Designing a minibinder against adenosylcobinamide kinase

The target is adenosylcobinamide kinase from Thermoactinomycetaceae.

Target sequence: MIRLVTGGIRSGKSKYAEELAHQLGSRVCYVATGVITDQEMENRVKRHQQRRPENWRVLEESVCLAESVKQVKEPVLLIDCLSTWTTNRLMELSPEQTDADQGEFERKMGEEAGELVQALQGKEAVIVTSETGLGGIQVSKIGRMFQDALGTVNQKVAASADEVWMTVAGVPWRVKG

Starting binder: MDKRYYKYLLQHLILGRHGAESDEQFERINEIFKEEFGKPFSYYLENPEASDELFREIQKYLN

Predicted starting complex, target first:
Amino acid sequence: MIRLVTGGIRSGKSKYAEELAHQLGSRVCYVATGVITDQEMENRVKRHQQRRPENWRVLEESVCLAESVKQVKEPVLLIDCLSTWTTNRLMELSPEQTDADQGEFERKMGEEAGELVQALQGKEAVIVTSETGLGGIQVSKIGRMFQDALGTVNQKVAASADEVWMTVAGVPWRVKG
Amino acid sequence: MDKRYYKYLLQHLILGRHGAESDEQFERINEIFKEEFGKPFSYYLENPEASDELFREIQKYLN
Repeated sequence: MIRLVTGGIRSGKSKYAEELAHQLGSRVCYVATGVITDQEMENRVKRHQQRRPENWRVLEESVCLAESVKQVKEPVLLIDCLSTWTTNRLMELSPEQTDADQGEFERKMGEEAGELVQALQGKEAVIVTSETGLGGIQVSKIGRMFQDALGTVNQKVAASADEVWMTVAGVPWRVKG
Repeated sequence: MDKRYYKYLLQHLILGRHGAESDEQFERINEIFKEEFGKPFSYYLENPEASDELFREIQKYLN
């Protein structure tokens, strides 16, 4: 089963996703897509933001998400997150590909989201993402490419997910399933 | 130069203001950008052309 958890900044989405994964079983593979510096990790410890159980296997995969999850043997996966995965894929474009883009990146990311859903068949997966939208602020071409791609990724995953949850101020709200 | 460090900066540049988890992180990112590029992160949030140009320059460095 696929459970998608979305929400805004500081909405509690990662905490709720961790709780869901923990309820599904004791053998969890935490798939980390984010880039973090040693200084930022230290800052999280000071704020007591390390909540993940230490016995969960950590798989750091910034790019090849569908291929990597096929190799996971744990019955439960927590994928954190589609937003940072999308940023990583955007970074892999050459300057020329970025300048020439007219929706190709969005289409490719949609295709890879479909491959991810297929790779998760037969597994319990909790997937974290972010809501998109930058209302009233100037958006760079890179920012627009990111928003469009993540929007398409989120729609593809949500369409195949058995459950979709939105966290609002730490309160989970099941919007699908 | 540590490519992971520049990927971290690009991640914030792509995500914009909401990529920062706290006001404290946002201010640290401002200082880092000022030291690395001569302008605070907030400048790039308000100047899309400058943001796109910086992204392109870092892409060349990472590739």

Every structure and binding outcome described here is a computer prediction, not a measurement.

How does the starting binder respond to p.Gln11Phe/p.Gln59Phe? It ranks far lower. Originally, binder Gln11 rests against target Thr84, while binder Gln59 hydrogen-bonds to target Thr98 and the Leu93 backbone. Phenylalanine cannot make those bonds, but the mutant's placement is too uncertain to show what happens at either site.

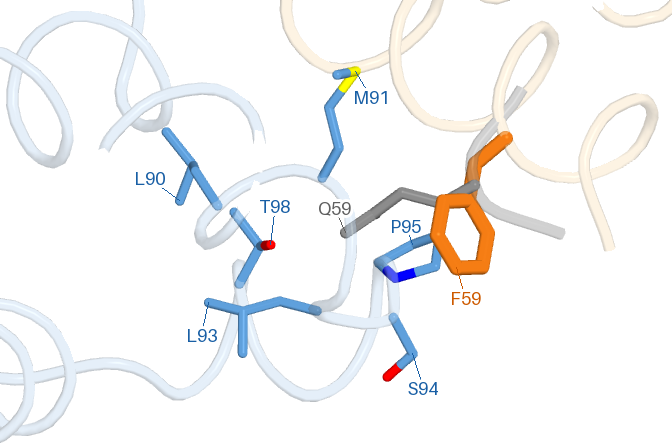
The p.Gln59Phe site, with the old side chain in gray, the new one in orange, and target residues including Leu93, Pro95 and Thr98 in blue. In every panel, a dashed line is a polar contact in that particular model; the text goes by what most predictions agree on, which may be fewer bonds.

What does p.Leu15Thr do? It is predicted to be damaging. In the binder's first helix, Leu15 lies against target Thr87 and Phe146. Threonine keeps Phe146 and gains a backbone hydrogen bond to target Gln138, but loses Thr87, suggesting that a small polar side chain covers this patch less well.

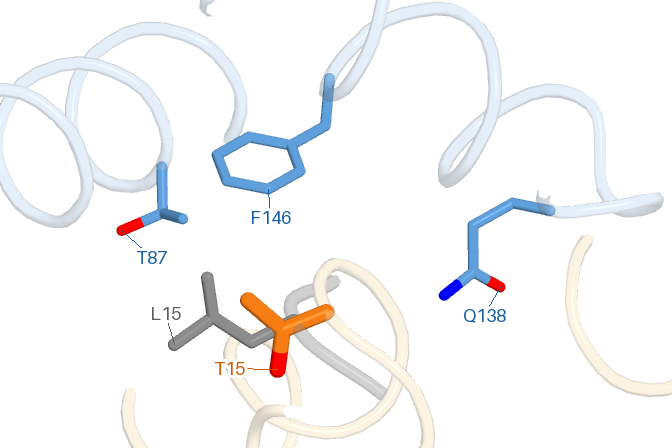
Mutation p.Leu15Thr beside target Thr87, Gln138 and Phe146.

Where does p.Ala20Val/p.Gln59Ser rank? Lower than the current lead, which is still the starting binder. Binder loop position 20 only grazes target Ile9 either way. Ser59, in the binder's fourth helix, loses the hydrogen bonds to target Leu93 and Thr98. It may be too short to reach them, though neither mutation is tested alone.

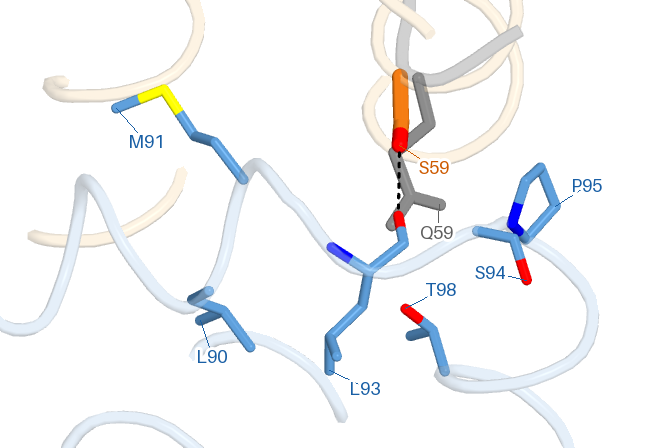
Mutation p.Gln59Ser near target Leu93, Pro95 and Thr98.

What about p.Ser22Glu/p.Gln59Tyr? This pair ranks lower too. Binder loop position 22 gives up its faint contact with target Arg10 and Arg47. Binder Tyr59 lies along target Leu93, Ser94 and Pro95 without glutamine's hydrogen bonds, and the salt bridge from binder Glu21 to target Arg44 disappears. Any of these losses could contribute.

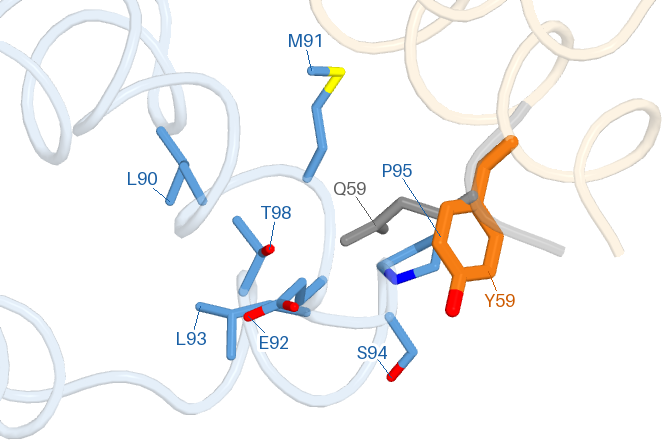
Mutation p.Gln59Tyr with target Leu93, Ser94 and Pro95.

How does p.Ile14Ser fare? It is predicted to be severely damaging. From the first helix, binder Ile14 nestles among target Thr87, Leu90, Met91 and Phe146, whereas serine reaches only Thr87. This largely hydrophobic patch appears to need a substantial nonpolar side chain.

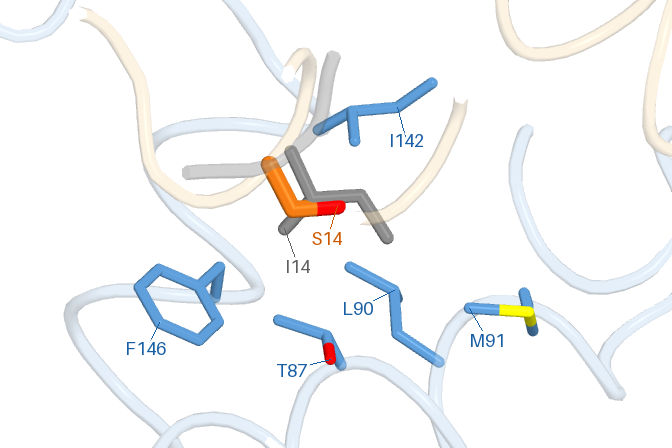
Mutation p.Ile14Ser among target Thr87, Leu90, Met91 and Phe146.

What happens with p.Leu10Tyr, one helical turn away? The design ranks much lower. Both residues touch target Met91, but with tyrosine, binder Ile14 loses Met91 and binder Tyr8 loses target Val35. The larger ring may disturb the fit of its neighbors.

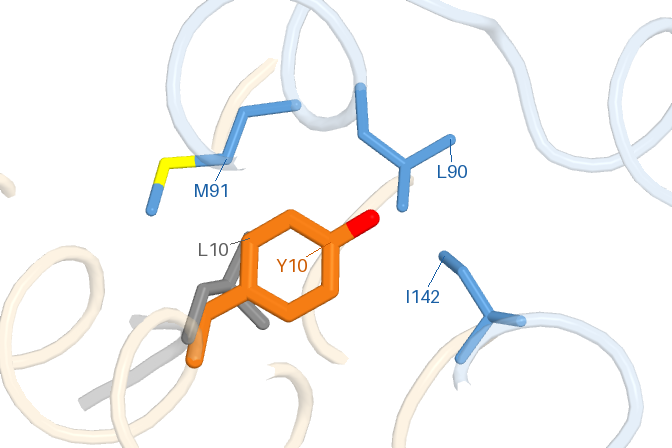
Mutation p.Leu10Tyr near target Leu90, Met91 and Ile142.

Does p.Arg56Lys change the ranking? It is predicted to be tolerated, with no clear gain, and is not kept. Lysine preserves the salt bridge from the binder's fourth helix to target Asp99 and also meets target Pro95, as suits an exchange between long, positively charged side chains.

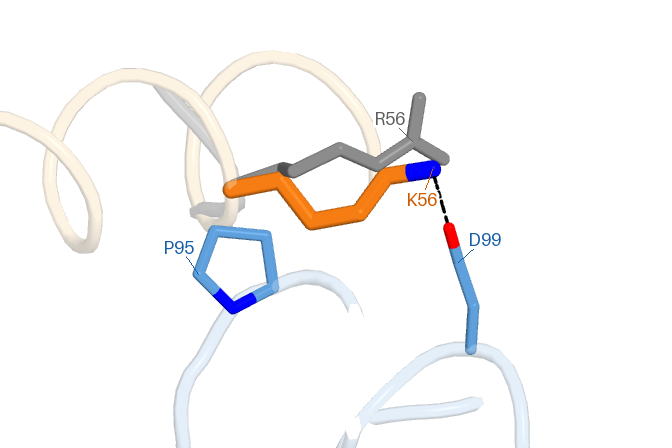
Mutation p.Arg56Lys beside target Pro95 and Asp99.

How does p.Gln59Asn compare? It ranks about level, so the current lead stays. Asparagine loses target Pro95 and Thr98 but still hydrogen-bonds to the target's Leu93 backbone. An amide able to make that bond may be sufficient here.

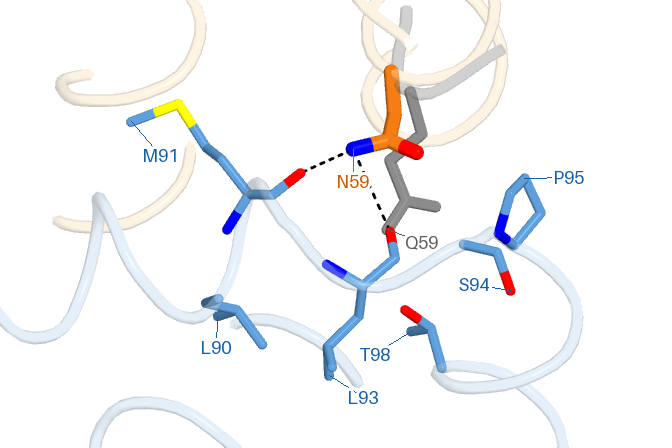
Mutation p.Gln59Asn with target Leu93, Pro95 and Thr98.

What follows from p.Gln11Leu/p.Asp52Leu? The combination is predicted to be strongly damaging. Binder position 11 shifts from target Thr84 to Thr87. In the fourth helix, binder Asp52 hydrogen-bonds to the backbone of target Lys141 and Ile142, while leucine merely leans on Ile142. Losing those bonds is a plausible cost, but this trial cannot separate the two mutations.

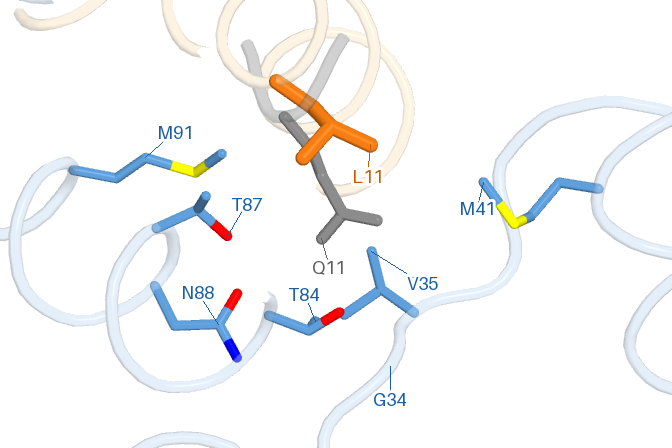
Mutation p.Gln11Leu near target Val35, Thr84 and Thr87.

What is the effect of p.Ile14Leu? It is predicted to be advantageous, and this design becomes the current lead. Leucine retains target Thr87, Leu90 and Phe146 while releasing Met91. Elsewhere, binder Lys7 and Gln11 gain contact with target Val35, and binder Asp52 adds a hydrogen bond to target Ser140. Leucine keeps the nonpolar bulk that serine lacks, and its different branching may seat the helix better.

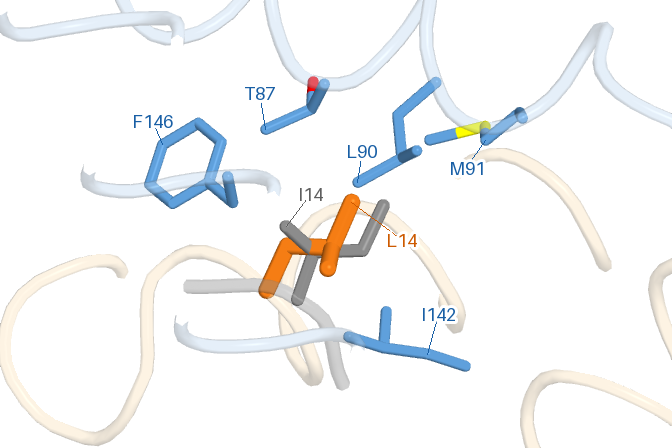
Mutation p.Ile14Leu among target Thr87, Leu90, Met91 and Phe146.

Where does p.Gln25Glu leave the design? Its rank is essentially unchanged, and the mutation is set aside. In the second helix, binder Gln25 just brushes target Glu40. Glutamate forms a salt bridge with target Arg44 but also sits against the negative Glu40, so attraction and repulsion may cancel.

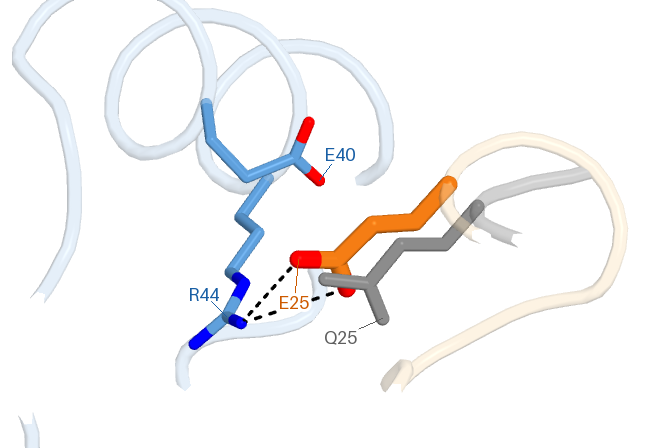
Mutation p.Gln25Glu beside target Glu40 and Arg44.

How does p.Tyr5Met/p.His18Glu fare? It ranks higher, and both mutations join Leu14 in the current lead. In the first helix, binder Met5 settles against target Thr37, which tyrosine hardly reaches. Binder loop position 18 touches target Ile9 before and after, and binder Arg4 gains a salt bridge to target Asp38. A closer fit near the start of the helix may help, but neither mutation can be credited alone.

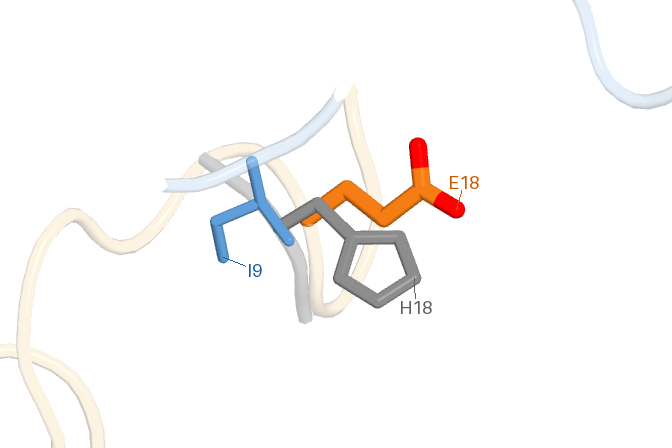
Mutation p.His18Glu next to target Ile9.

What does p.Asn63His do at the binder's C terminus? It is predicted to be tolerated, but is not adopted. A hydrogen bond to the target's Leu93 backbone gives way to contact with target Ser94, apparently an even trade.

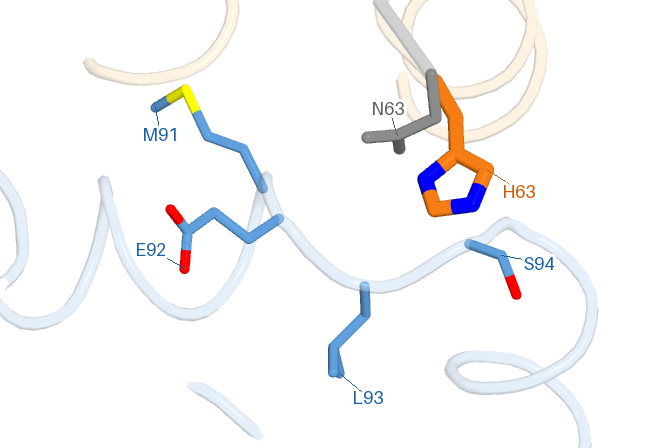
Mutation p.Asn63His near target Leu93 and Ser94.

And the charge reversal p.Arg56Glu? It ranks alongside the current lead without replacing it. The salt bridge to target Asp99 becomes a pairing of like charges, while glutamate keeps target Pro95 and adds Ile142. Either the bridge contributes little or the new contacts compensate.

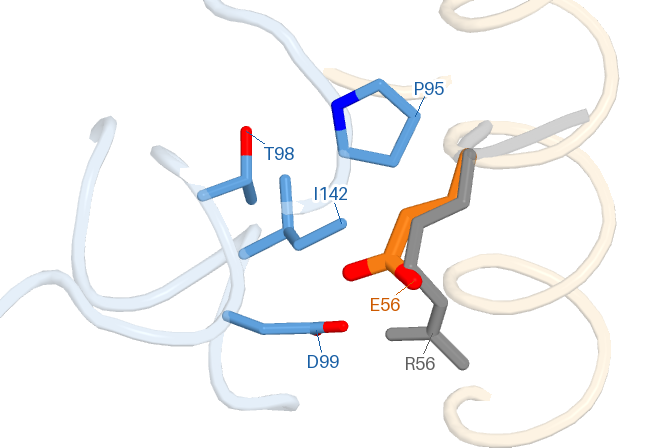
Mutation p.Arg56Glu with target Pro95, Asp99 and Ile142.

What comes of p.Phe55Tyr? The rank hardly moves, and phenylalanine stays. From the fourth helix, binder Phe55 touches target Leu90, Met91 and Ile142. Tyrosine keeps only Ile142, so the other contacts seem dispensable, at least while an aromatic ring remains.

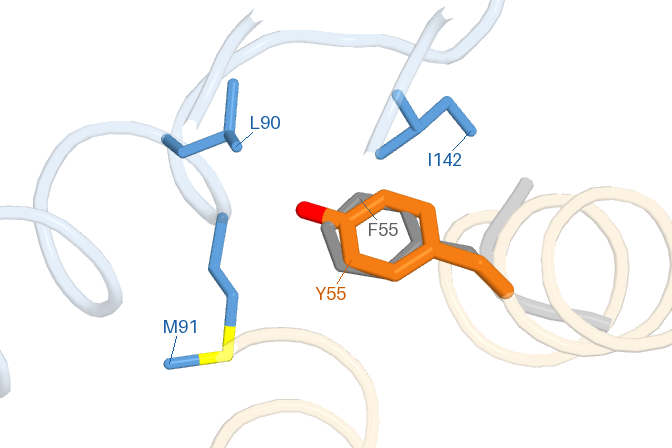
Mutation p.Phe55Tyr beside target Leu90, Met91 and Ile142.

How does p.Gln25Lys/p.Asp52Leu compare? It ranks far lower. Binder position 25 loses target Glu40, and binder Leu52 touches target Ser140 and Ile142 without any of aspartate's hydrogen bonds. Both pairs containing p.Asp52Leu fall sharply, which points to those bonds as important, although the mutation is never isolated.

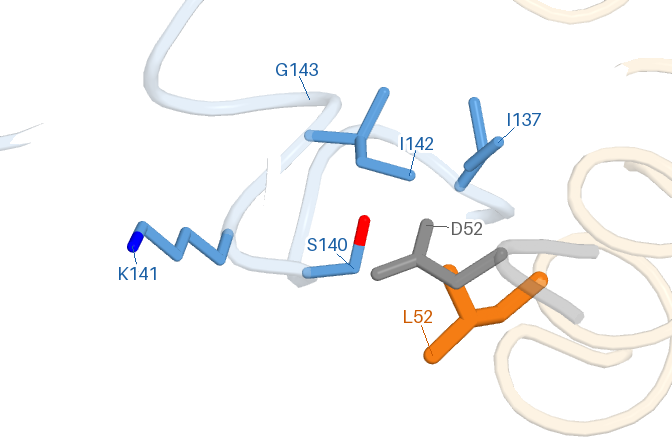
Mutation p.Asp52Leu near target Ser140, Lys141 and Ile142.

What happens with p.Leu15Ile/p.Ala20Leu? The pair is predicted to be damaging. Binder position 15 still meets target Thr87 and Phe146, and binder position 20 still skims target Ile9, so local contacts do not explain the result. Farther away, binder Met5, Lys7 and Tyr8 lose target Thr37, Val35 and Ile36 respectively, perhaps because the first helix shifts.

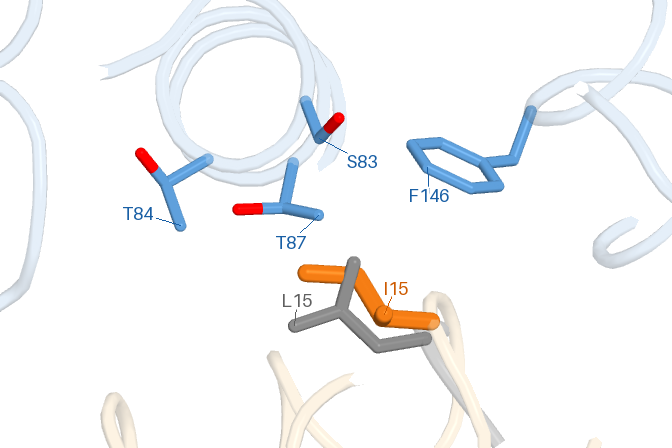
Mutation p.Leu15Ile with target Ser83, Thr84, Thr87 and Phe146.

Does p.Lys60Met alter the outcome? It is predicted to be tolerated, leaving the current lead in place. Late in the binder's fourth helix, methionine rests on target Pro95, which lysine scarcely contacts, but the added packing brings no evident benefit.

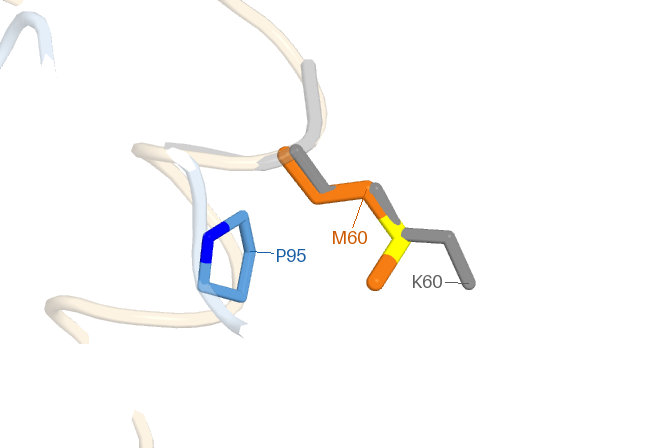
Mutation p.Lys60Met next to target Pro95.

Where does p.Leu10Arg/p.Phe55Leu rank? Much lower than the current lead. Binder Arg10 still touches target Met91, but binder Leu55 keeps only target Ile142, and binder Leu14 loses target Phe146. The tolerated Tyr55 sheds the same contacts as Leu55, so that loss alone is an unlikely explanation. A charge beside the hydrophobic patch, removal of the ring, or both could be responsible.

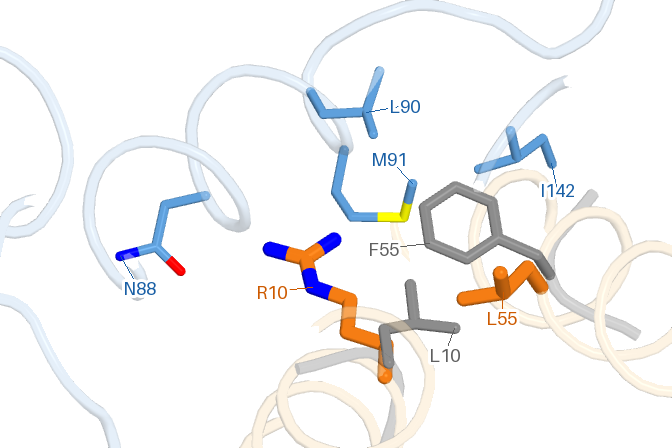
Mutations p.Leu10Arg/p.Phe55Leu among target Asn88, Leu90, Met91 and Ile142.

The best design overall carries p.Tyr5Met/p.Ile14Leu/p.His18Glu. It ranks far higher than the starting binder, and its interface is predicted with confidence.

Final binder: MDKRMYKYLLQHLLLGREGAESDEQFERINEIFKEEFGKPFSYYLENPEASDELFREIQKYLN

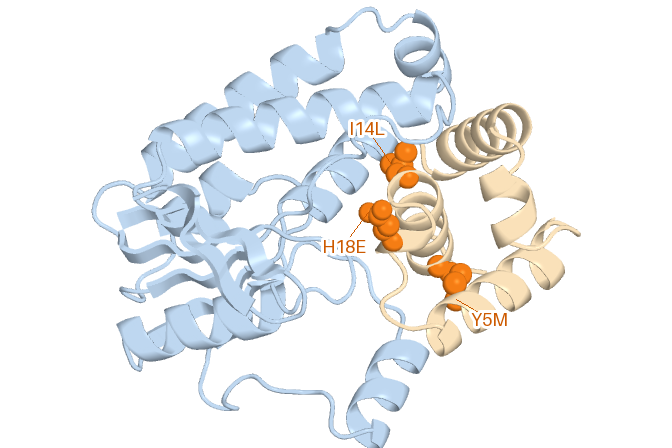
The whole final complex, with the target in pale blue, the binder in pale orange, and the side chains that differ from the start as orange spheres.

Against this target, the predictions favor well-fitted nonpolar side chains over the patch formed by its Thr87, Leu90, Met91, Ile142 and Phe146. On the binder, that means leucine at 10, 14 and 15, and an aromatic ring at 55. Around this core they favor binder Asp52, hydrogen-bonded to target residues 140 to 142, and an amide at binder position 59 that reaches the target's Leu93 backbone, though both preferences rest largely on paired mutations. Binder Met5 and Glu18 are favored together, while binder Arg4, Lys7, Tyr8 and Gln11 line the target stretch from Val35 to Asp38.

The predictions leave some freedom at binder positions 25, 56, 60 and 63. They disfavor serine at 14, threonine at 15 and tyrosine at 10, along with combinations that strip the hydrogen bonds from 52 or 59, or that put a charge at 10 while removing the ring at 55.